Editing a nanobody against a phage tail assembly protein

The target is a phage tail assembly protein from Burkholderiales, possibly one domain of it: MAIKKGNAPKTIPAKLTIKGQGETNALNLTYRNLKSTEFKDFVESLQGKKDPFYPSVAVHIVAEWDTDYSLSIEGMQELEDERPGTLRAIIEGFHKSRQFALEKN

The starting nanobody, numbered sequentially along its chain: QVQLVESGGGLVQSGDSLRLSCTASGRTSSLLTMGWYRQAPGKRRELVADIFGRFYKDYADSVKGRFTISRDNTKDTVYLQMNSLKPEDTAVYYCNAFDSDTGEHYWGKGTQVTVSS

This is the structural model for those sequences.
């Protein structure tokens, strides 16, 4: 299918591998496929606000996931408290999942 | 594509201060975060501090109130001011950057910080 204006996927499924606390865990989720400018504008809108920064970003970019933590500021805070570093991994996965790979024809 | 060069490490006494610097070169326009990790012998590499989106500063609990991260936007350079150093701060300190376009982390070679009691 050819690239055309406005035909980028609206969501991107991803699987993250979380290593820590002596475990290896899978987190399956679906990202909202924000335009690059939309992501940058959202992050900048958080400057100077009292909202928790990483939870706010994570809630904004995750549409659904396979865990029983709620998709909310509180759920993100609970997840991070129990498994430190997970929100950072989620945010990095967002950028990795949108990366194009060139294929040789 | 991005090279990170650290400086400022050394041997100091408990209670002293050090300032680390890291300069990024190459294609730096898409770096989303820059900051510092550290690794002591026999321990995992851990985040010390970083700056997200050029403004949001994040610190490990163990260094809050003692360490300050700052950025010189004109030089793609981040600094870590380390005050009230303790022996447990002894580690190799690594500069790190995350590139939002490539989804990759870039690492410096590290600089040793040793705090004697």
């Amino acid at each position: 299918m050819a690239i055309k204006k406005g035909n980028a996927p609206k969501t991107i499924p991803a699987k993250l591998t979380i290593k820590g606390q002596g475990e290896t865990n899978a987190l399956n989720l679906t990202y909202r496929n924000l335009k690059s400018t939309e992501f940058k504008d959202f992050v900048e809108s958080l400057q100077g606000k009292k909202d928790p920064f990483y939870p706010s970003v994570a809630v904004h970019i995750v549409a659904e996931w396979d865990t029983d933590y709620s998709l909310s500021i509180e759920g993100m805070q609970e997840l991070e408290d129990e498994r430190p570093g997970t929100l950072r991994a989620i945010i990095e996965g967002f950028h990795k999942s949108r990366q194009f790979a060139l294929e040789k024809n | 594509q991005v090279q990170l060069v650290e400086s400022g490490g050394g041997l100091v006494q408990s209670g002293d201060s050090l300032r680390l610097s890291c300069t990024a070169s190459g294609r730096t326009s898409s770096l989303l975060t820059m900051g510092w990790y550290r690794q002591a012998p026999g321990k995992r590499r851990e985040l010390v501090a970083d700056i997200f989106g050029r403004f949001y500063k994040d610190y490990a609990d163990s260094v809050k109130g003692r360490f300050t991260i700052s950025r010189d936007n004109t030089k793609d350079t981040v600094y870590l001011q380390m005050n009230s150093l303790k022996p447990e701060d002894t580690a190799v300190y690594y500069c790190n950057a995350f590139d939002s376009d490539t989804g990759e982390h870039y690492w410096g070679k590290g600089t040793q910080v040793t705090v004697s009691s």

All structures and binding effects here are computed rather than measured, and may be mistaken.

Problem: Binder D50 forms a salt bridge with target R88, and its CDR2 neighbor Y56 rests against target F53 and Y54. What do D50E and Y56N together do to affinity?

Solution: They sharply reduce predicted affinity, leaving no reliable pose. Losing the aromatic ring or lengthening the acid could be responsible. The starting design stays.

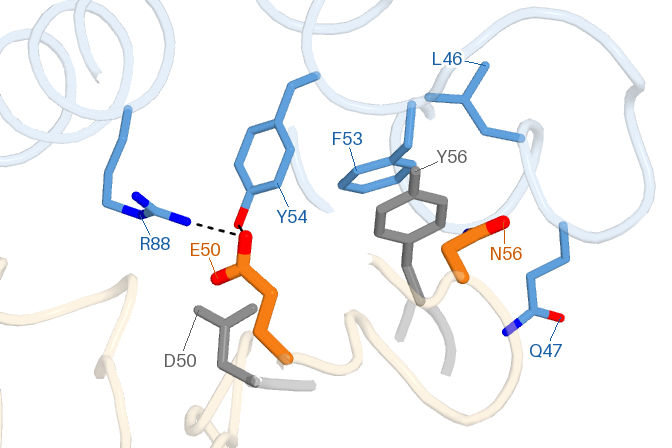
Y56N and D50E near target F53, Y54 and R88, with old side chains gray, new ones orange and target residues blue. Each close-up shows one of several predicted models, with close polar atoms joined by dashes; the text goes by what most predictions agree on, which may be fewer bonds.

Problem: Binder D58, also in CDR2, touches target Y54 and pairs with R88. True or false: adding D58W to D50E and Y56N would cost the starting design some binding.

Solution: True, predicted binding falls, though less steeply than before. The tryptophan appears to soften the loss, but the pose remains uncertain, so contacts cannot explain how.

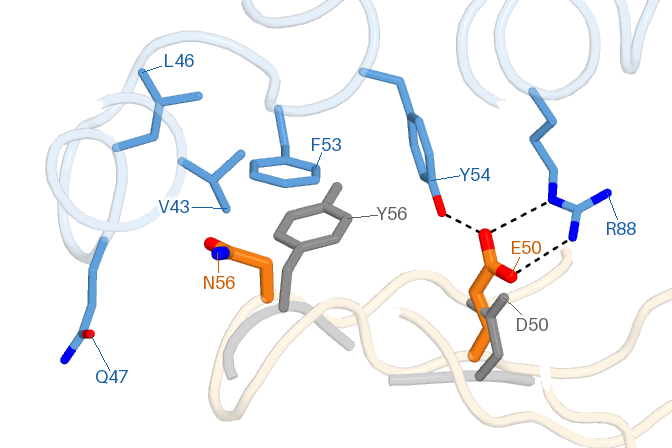
D50E and Y56N beside target F53, Y54 and R88.

Problem: Binder G53 in CDR2 has no steady target contact, while Y56 and D58 cover target F53, Y54 and R88. Do G53A, Y56N and D58W compromise recognition?

Solution: No, predicted recognition improves. A53 grazes target V43, N56 keeps the contact with F53, and W58 brushes R88, which binder framework residue L47 now packs against. Alanine may steady the loop, though the edits share the credit. All three are carried forward.

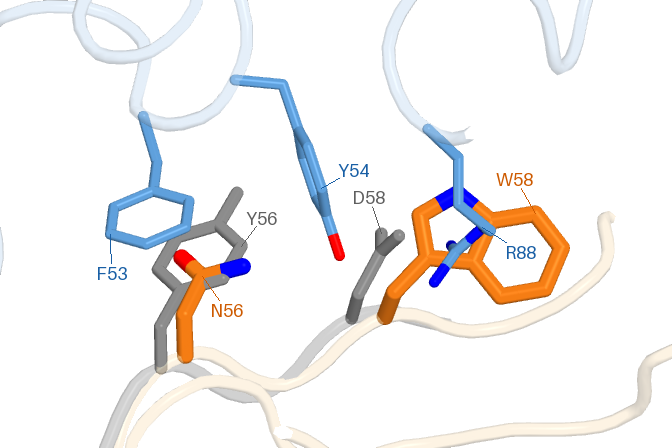
Y56N and D58W with target F53, Y54 and R88.

Problem: Binder L32 in CDR1 and S100 in CDR3 touch target H95, and F55 in CDR2 lies across V43, L46, Q47 and F53. Before we order L32I, F55H and S100K together, do they hurt binding?

Solution: Yes, predicted binding suffers badly, and no dependable pose emerges. Polar histidine may suit that largely hydrophobic patch poorly, but the other edits could also contribute.

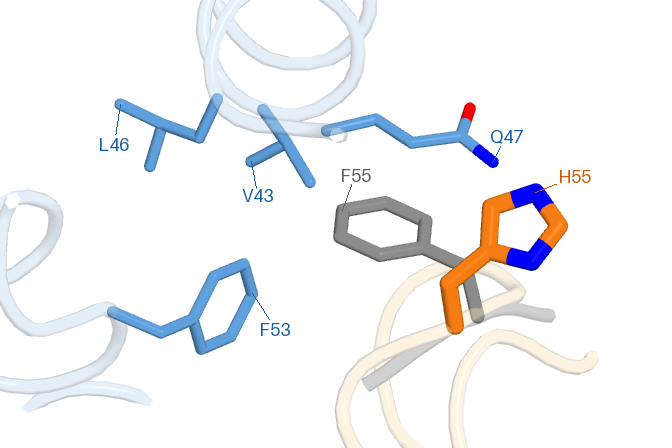
F55H overlaid on the earlier pose, near target V43, L46, Q47 and F53.

Problem: Binder L32 and S100 contact target H95, and the backbone of G103 in CDR3 hydrogen-bonds to target K96. What do L32K, S100Q and G103Y do to affinity?

Solution: Predicted affinity drops steeply, and the binder cannot be placed with confidence. Larger side chains may crowd this helix, and the new lysine may be unwelcome near target K96.

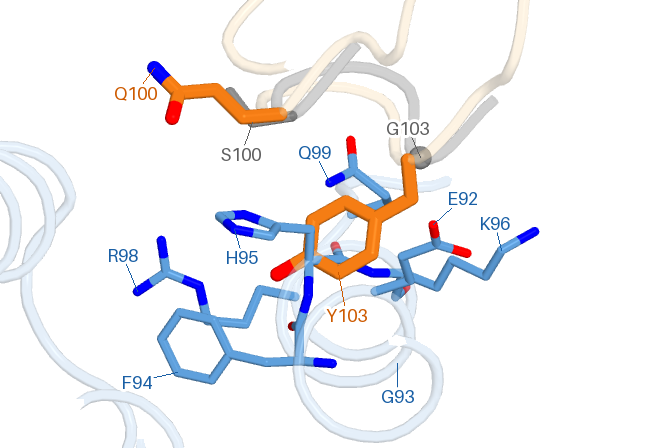
G103Y and S100Q overlaid on the earlier pose, near target H95, K96 and Q99.

Problem: Binder F52 in CDR2 nestles among target V43, F53, Y54 and I91. True or false: F52I would cost some binding.

Solution: True, the predicted loss is large, with no convincing pose. Isoleucine is hydrophobic too, but its smaller, branched shape probably cannot fill the space as a flat ring does.

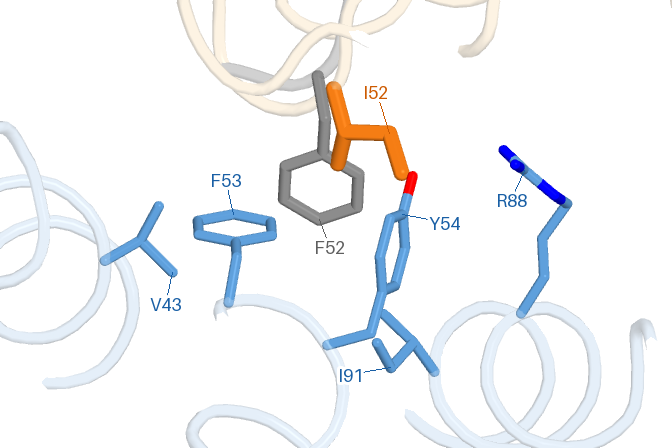
F52I overlaid on the earlier pose, among target V43, F53, Y54 and I91.

Problem: Binder M34 in CDR1 has no steady target contact, N56 touches target F53, and G103 bonds through its backbone to K96. Do M34I, N56Y and G103A compromise recognition?

Solution: Yes, severely in the prediction, which finds no trustworthy pose. M34 may support the loops from within, or tyrosine may no longer fit the edited CDR2; this variant cannot tell us.

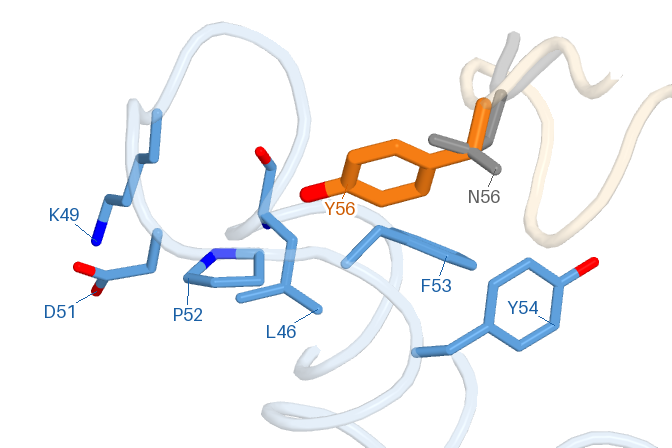
N56Y overlaid on the earlier pose, near target L46, F53 and Y54.

Problem: The ring of binder F52 meets target V43, F53, Y54 and I91. Would ordering F52W mean giving up binding?

Solution: Yes, predicted binding suffers. W52 reaches target R88 and hydrogen-bonds to Y54, and binder S100 gains a backbone bond to H95. However, both W52 and binder F55 lose target V43. The larger ring seems to shift the loop off that hydrophobic contact, which the new bonds do not repay.

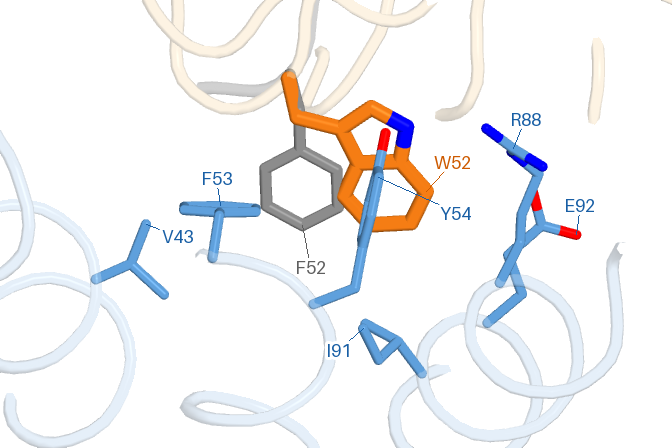
F52W among target V43, F53, Y54, R88 and I91.

Problem: In the best design so far, binder D50 still forms its salt bridge with target R88. What does D50E alone do to affinity?

Solution: It raises predicted affinity greatly and is carried forward. E50 keeps the bridge, packs along R88 and hydrogen-bonds to target Y54, while binder L32 gains contact with F39. The extra methylene probably lets the acid reach both partners. This variant differs from the second only by G53A, so that alanine matters in this combination, perhaps by shaping CDR2.

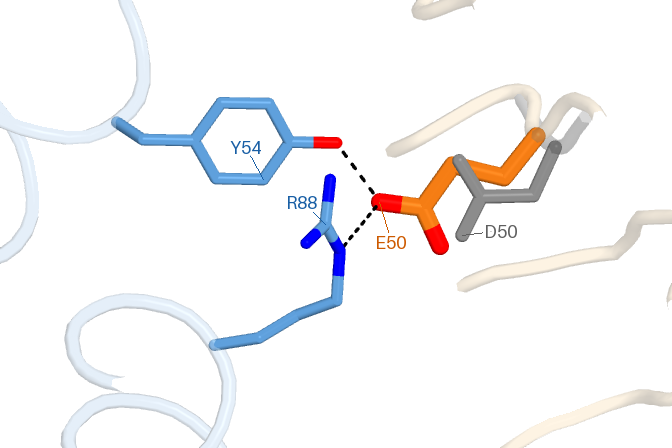
D50E with target Y54 and R88.

Problem: In CDR3, binder F98 lies against target E92 and H95, and T102 just reaches Q99. True or false: F98D with T102V would cost some binding.

Solution: True, much predicted binding is lost, along with any reliable pose. Aspartate removes a broad ring and puts negative charge near target E92, a plausible cause, although T102V is not tested separately.

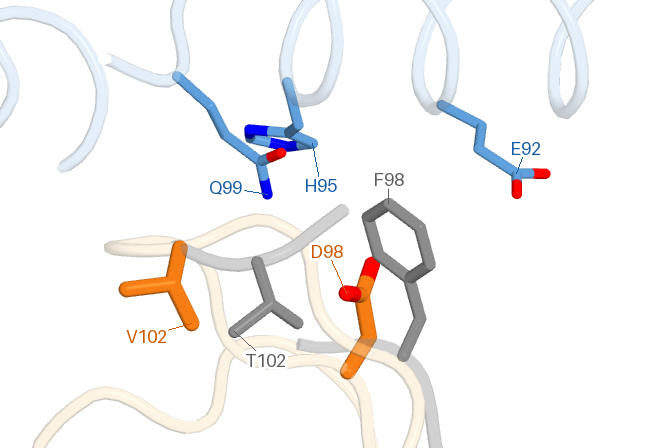
F98D and T102V near target E92, H95 and Q99.

Problem: Binder E50 engages target Y54 and R88, S100 touches H95, and H105 in CDR3 hydrogen-bonds to E92. Do E50Y, S100T and H105N compromise recognition?

Solution: Yes, predicted recognition is far poorer, and the pose is unresolved. Tyrosine cannot form the salt bridge with R88, and asparagine may fall short of E92.

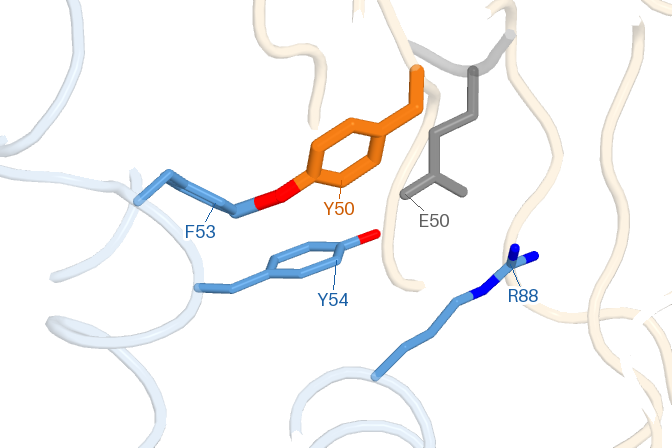
E50Y near target F53, Y54 and R88.

Problem: Binder E50 and W58 both contact target Y54 and R88, while T102 grazes Q99. Before E50D, W58N and T102D go on the order sheet, do they hurt binding?

Solution: Yes, predicted binding suffers greatly. D50 keeps the salt bridge but loses the Y54 bond, N58 touches only Y54, and binder L47 leaves R88. D102 gains a backbone bond to Q99, apparently too little to offset the thinner packing around the arginine.

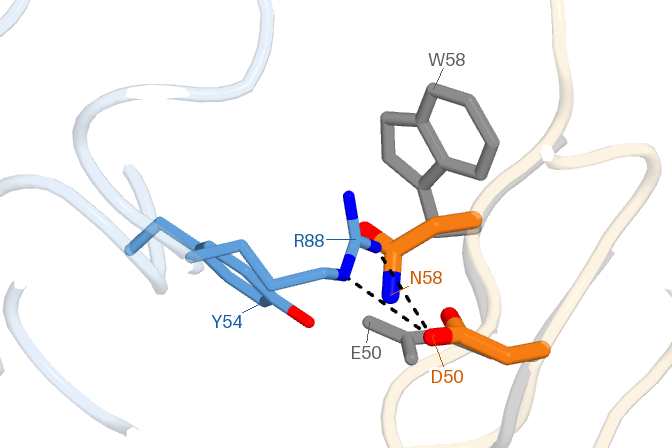
E50D and W58N with target Y54 and R88.

Problem: Binder F52 sits among target V43, F53, Y54 and I91, and H105 bonds to E92. What do F52L and H105S do to affinity?

Solution: They cut predicted affinity sharply, with no credible pose. As with isoleucine, leucine may be a poor substitute for the ring, though the shortened residue 105 could also matter.

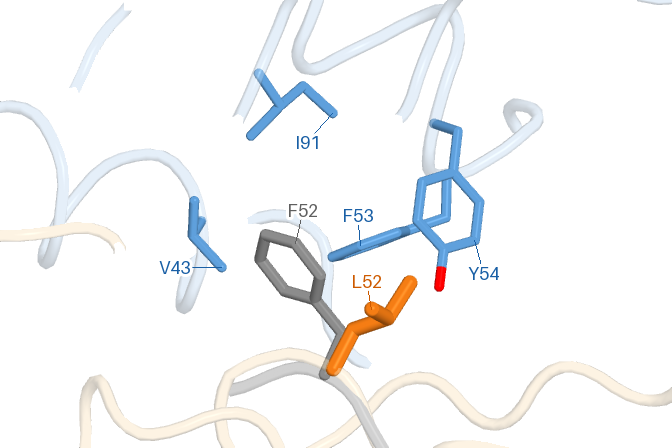
F52L overlaid on the earlier pose, among target V43, F53, Y54 and I91.

Problem: Binder E50 holds target Y54 and R88, F52 fills the adjoining hydrophobic patch, and N56 touches target F53. True or false: E50D, F52I and N56V would cost some binding.

Solution: True, the predicted cost is large and the pose uncertain. Aspartate at 50 and isoleucine at 52 have each fared worse in single-edit comparisons, so we learn little about valine.

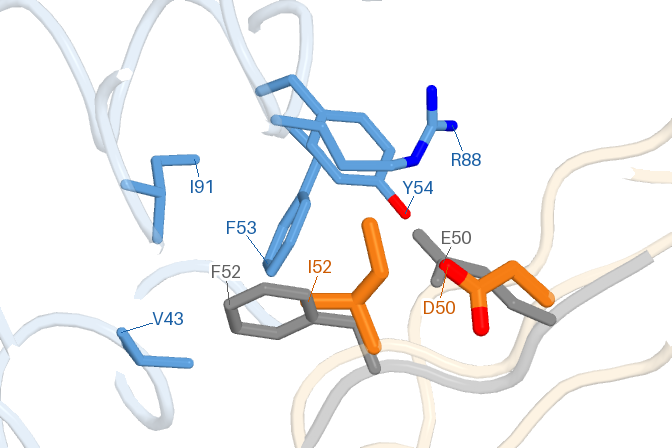
F52I and E50D overlaid on the earlier pose, near target V43, F53, Y54, R88 and I91.

Problem: Binder W58 packs against target Y54 and R88, and the backbone of D101 in CDR3 bonds to Q99. Do W58D and D101E compromise recognition?

Solution: Yes, predicted recognition weakens. D58 touches Y54 and restores a salt bridge with R88, but binder L47 loses its contact there. E101 only grazes Q99, and the backbone bond passes to binder T102. With E50 already paired, R88 may benefit more from a covering ring than a second acid.

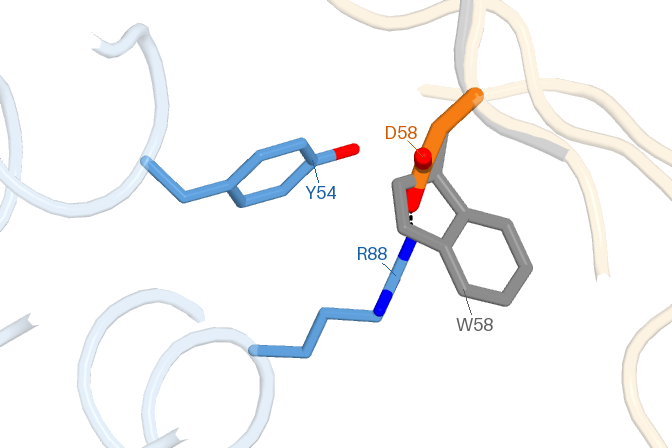
W58D with target Y54 and R88.

Problem: Binder F55 covers target V43, Q47 and F53, S100 touches H95, and D101 bonds to Q99. If we order F55L, S100T and D101F together, should we expect binding to suffer?

Solution: Yes, heavily, according to the prediction, and no pose is dependable. Leucine may cover too little of the patch, or the CDR3 edits may disturb that loop.

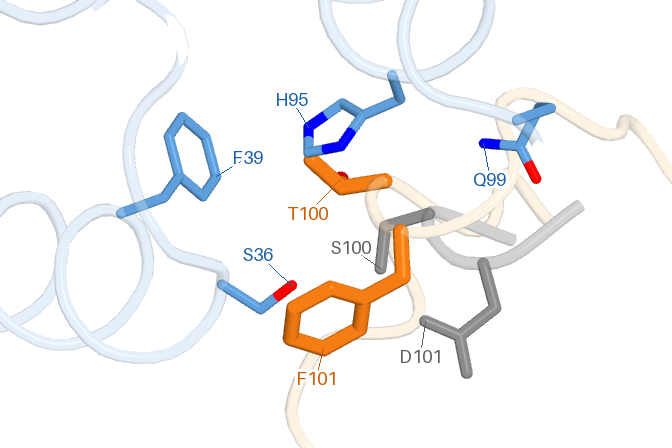
S100T and D101F overlaid on the earlier pose, near target F39, H95 and Q99.

Problem: Binder L32 contacts target F39 and H95, and G103 lightly touches K96 and Q99. What do L32E and G103A do to affinity?

Solution: They raise predicted affinity, and both are carried forward. E32 gives up F39 but hydrogen-bonds to H95, and A103 packs against H95 and K96. Binder F55 also regains target L46, and T102 makes a backbone bond to Q99. An acid and a small methyl group plausibly complement the histidine, though their effects are not separated. G103A also appeared in the seventh variant, so it need not have caused that loss.

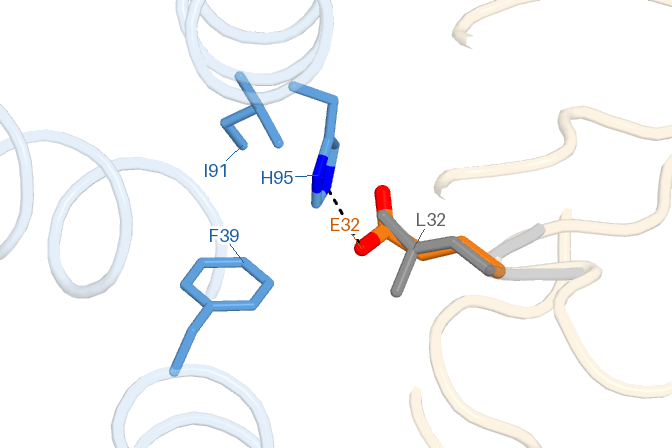
L32E near target F39, I91 and H95.

Problem: Binder F98 rests against target E92 and H95. True or false: F98M would cost some binding.

Solution: True, predicted binding falls steeply, without a reliable pose. Methionine adds no charge, which suggests that the ring's flat, rigid shape matters here.

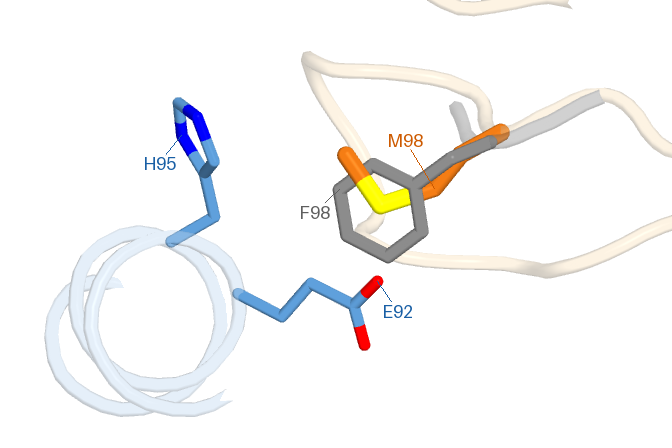
F98M beside target E92 and H95.

The best design overall carries L32E, D50E, G53A, Y56N, D58W and G103A. It is predicted to bind far better than the start, with a confidently modelled interface.

Its sequence: QVQLVESGGGLVQSGDSLRLSCTASGRTSSLETMGWYRQAPGKRRELVAEIFARFNKWYADSVKGRFTISRDNTKDTVYLQMNSLKPEDTAVYYCNAFDSDTAEHYWGKGTQVTVSS

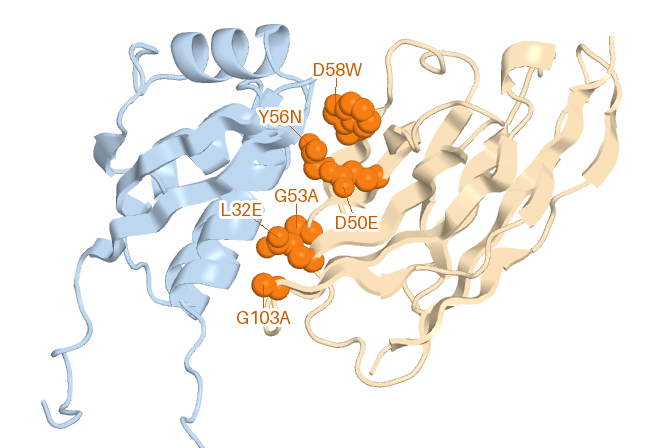
The final complex, with the target pale blue, the binder pale orange and side chains that differ from the start as orange spheres.

The predictions favor a binder that covers two neighboring parts of this target. On the first, CDR2 supplies phenylalanine at 52 for target V43, F53, Y54 and I91, and another at 55 for V43, L46, Q47 and F53. Glutamate at binder 50 reaches both R88 and Y54, with W58 and L47 packing around the arginine. Alanine at 53 supports this arrangement, alongside asparagine at 56.

Along the target helix bearing E92, H95 and K96, the predictions favor phenylalanine at binder 98, a hydrogen-bonding glutamate at 32 and a small alanine at 103, with S100 and H105 retained. Single edits give the firmest evidence, at binder positions 50, 52 and 98; the other preferences rest on combinations. The changes to avoid are replacing the rings at 52 or 98 with aliphatic chains, enlarging 52, shortening the acid at 50, and probably exchanging the packing around target R88 for another charge.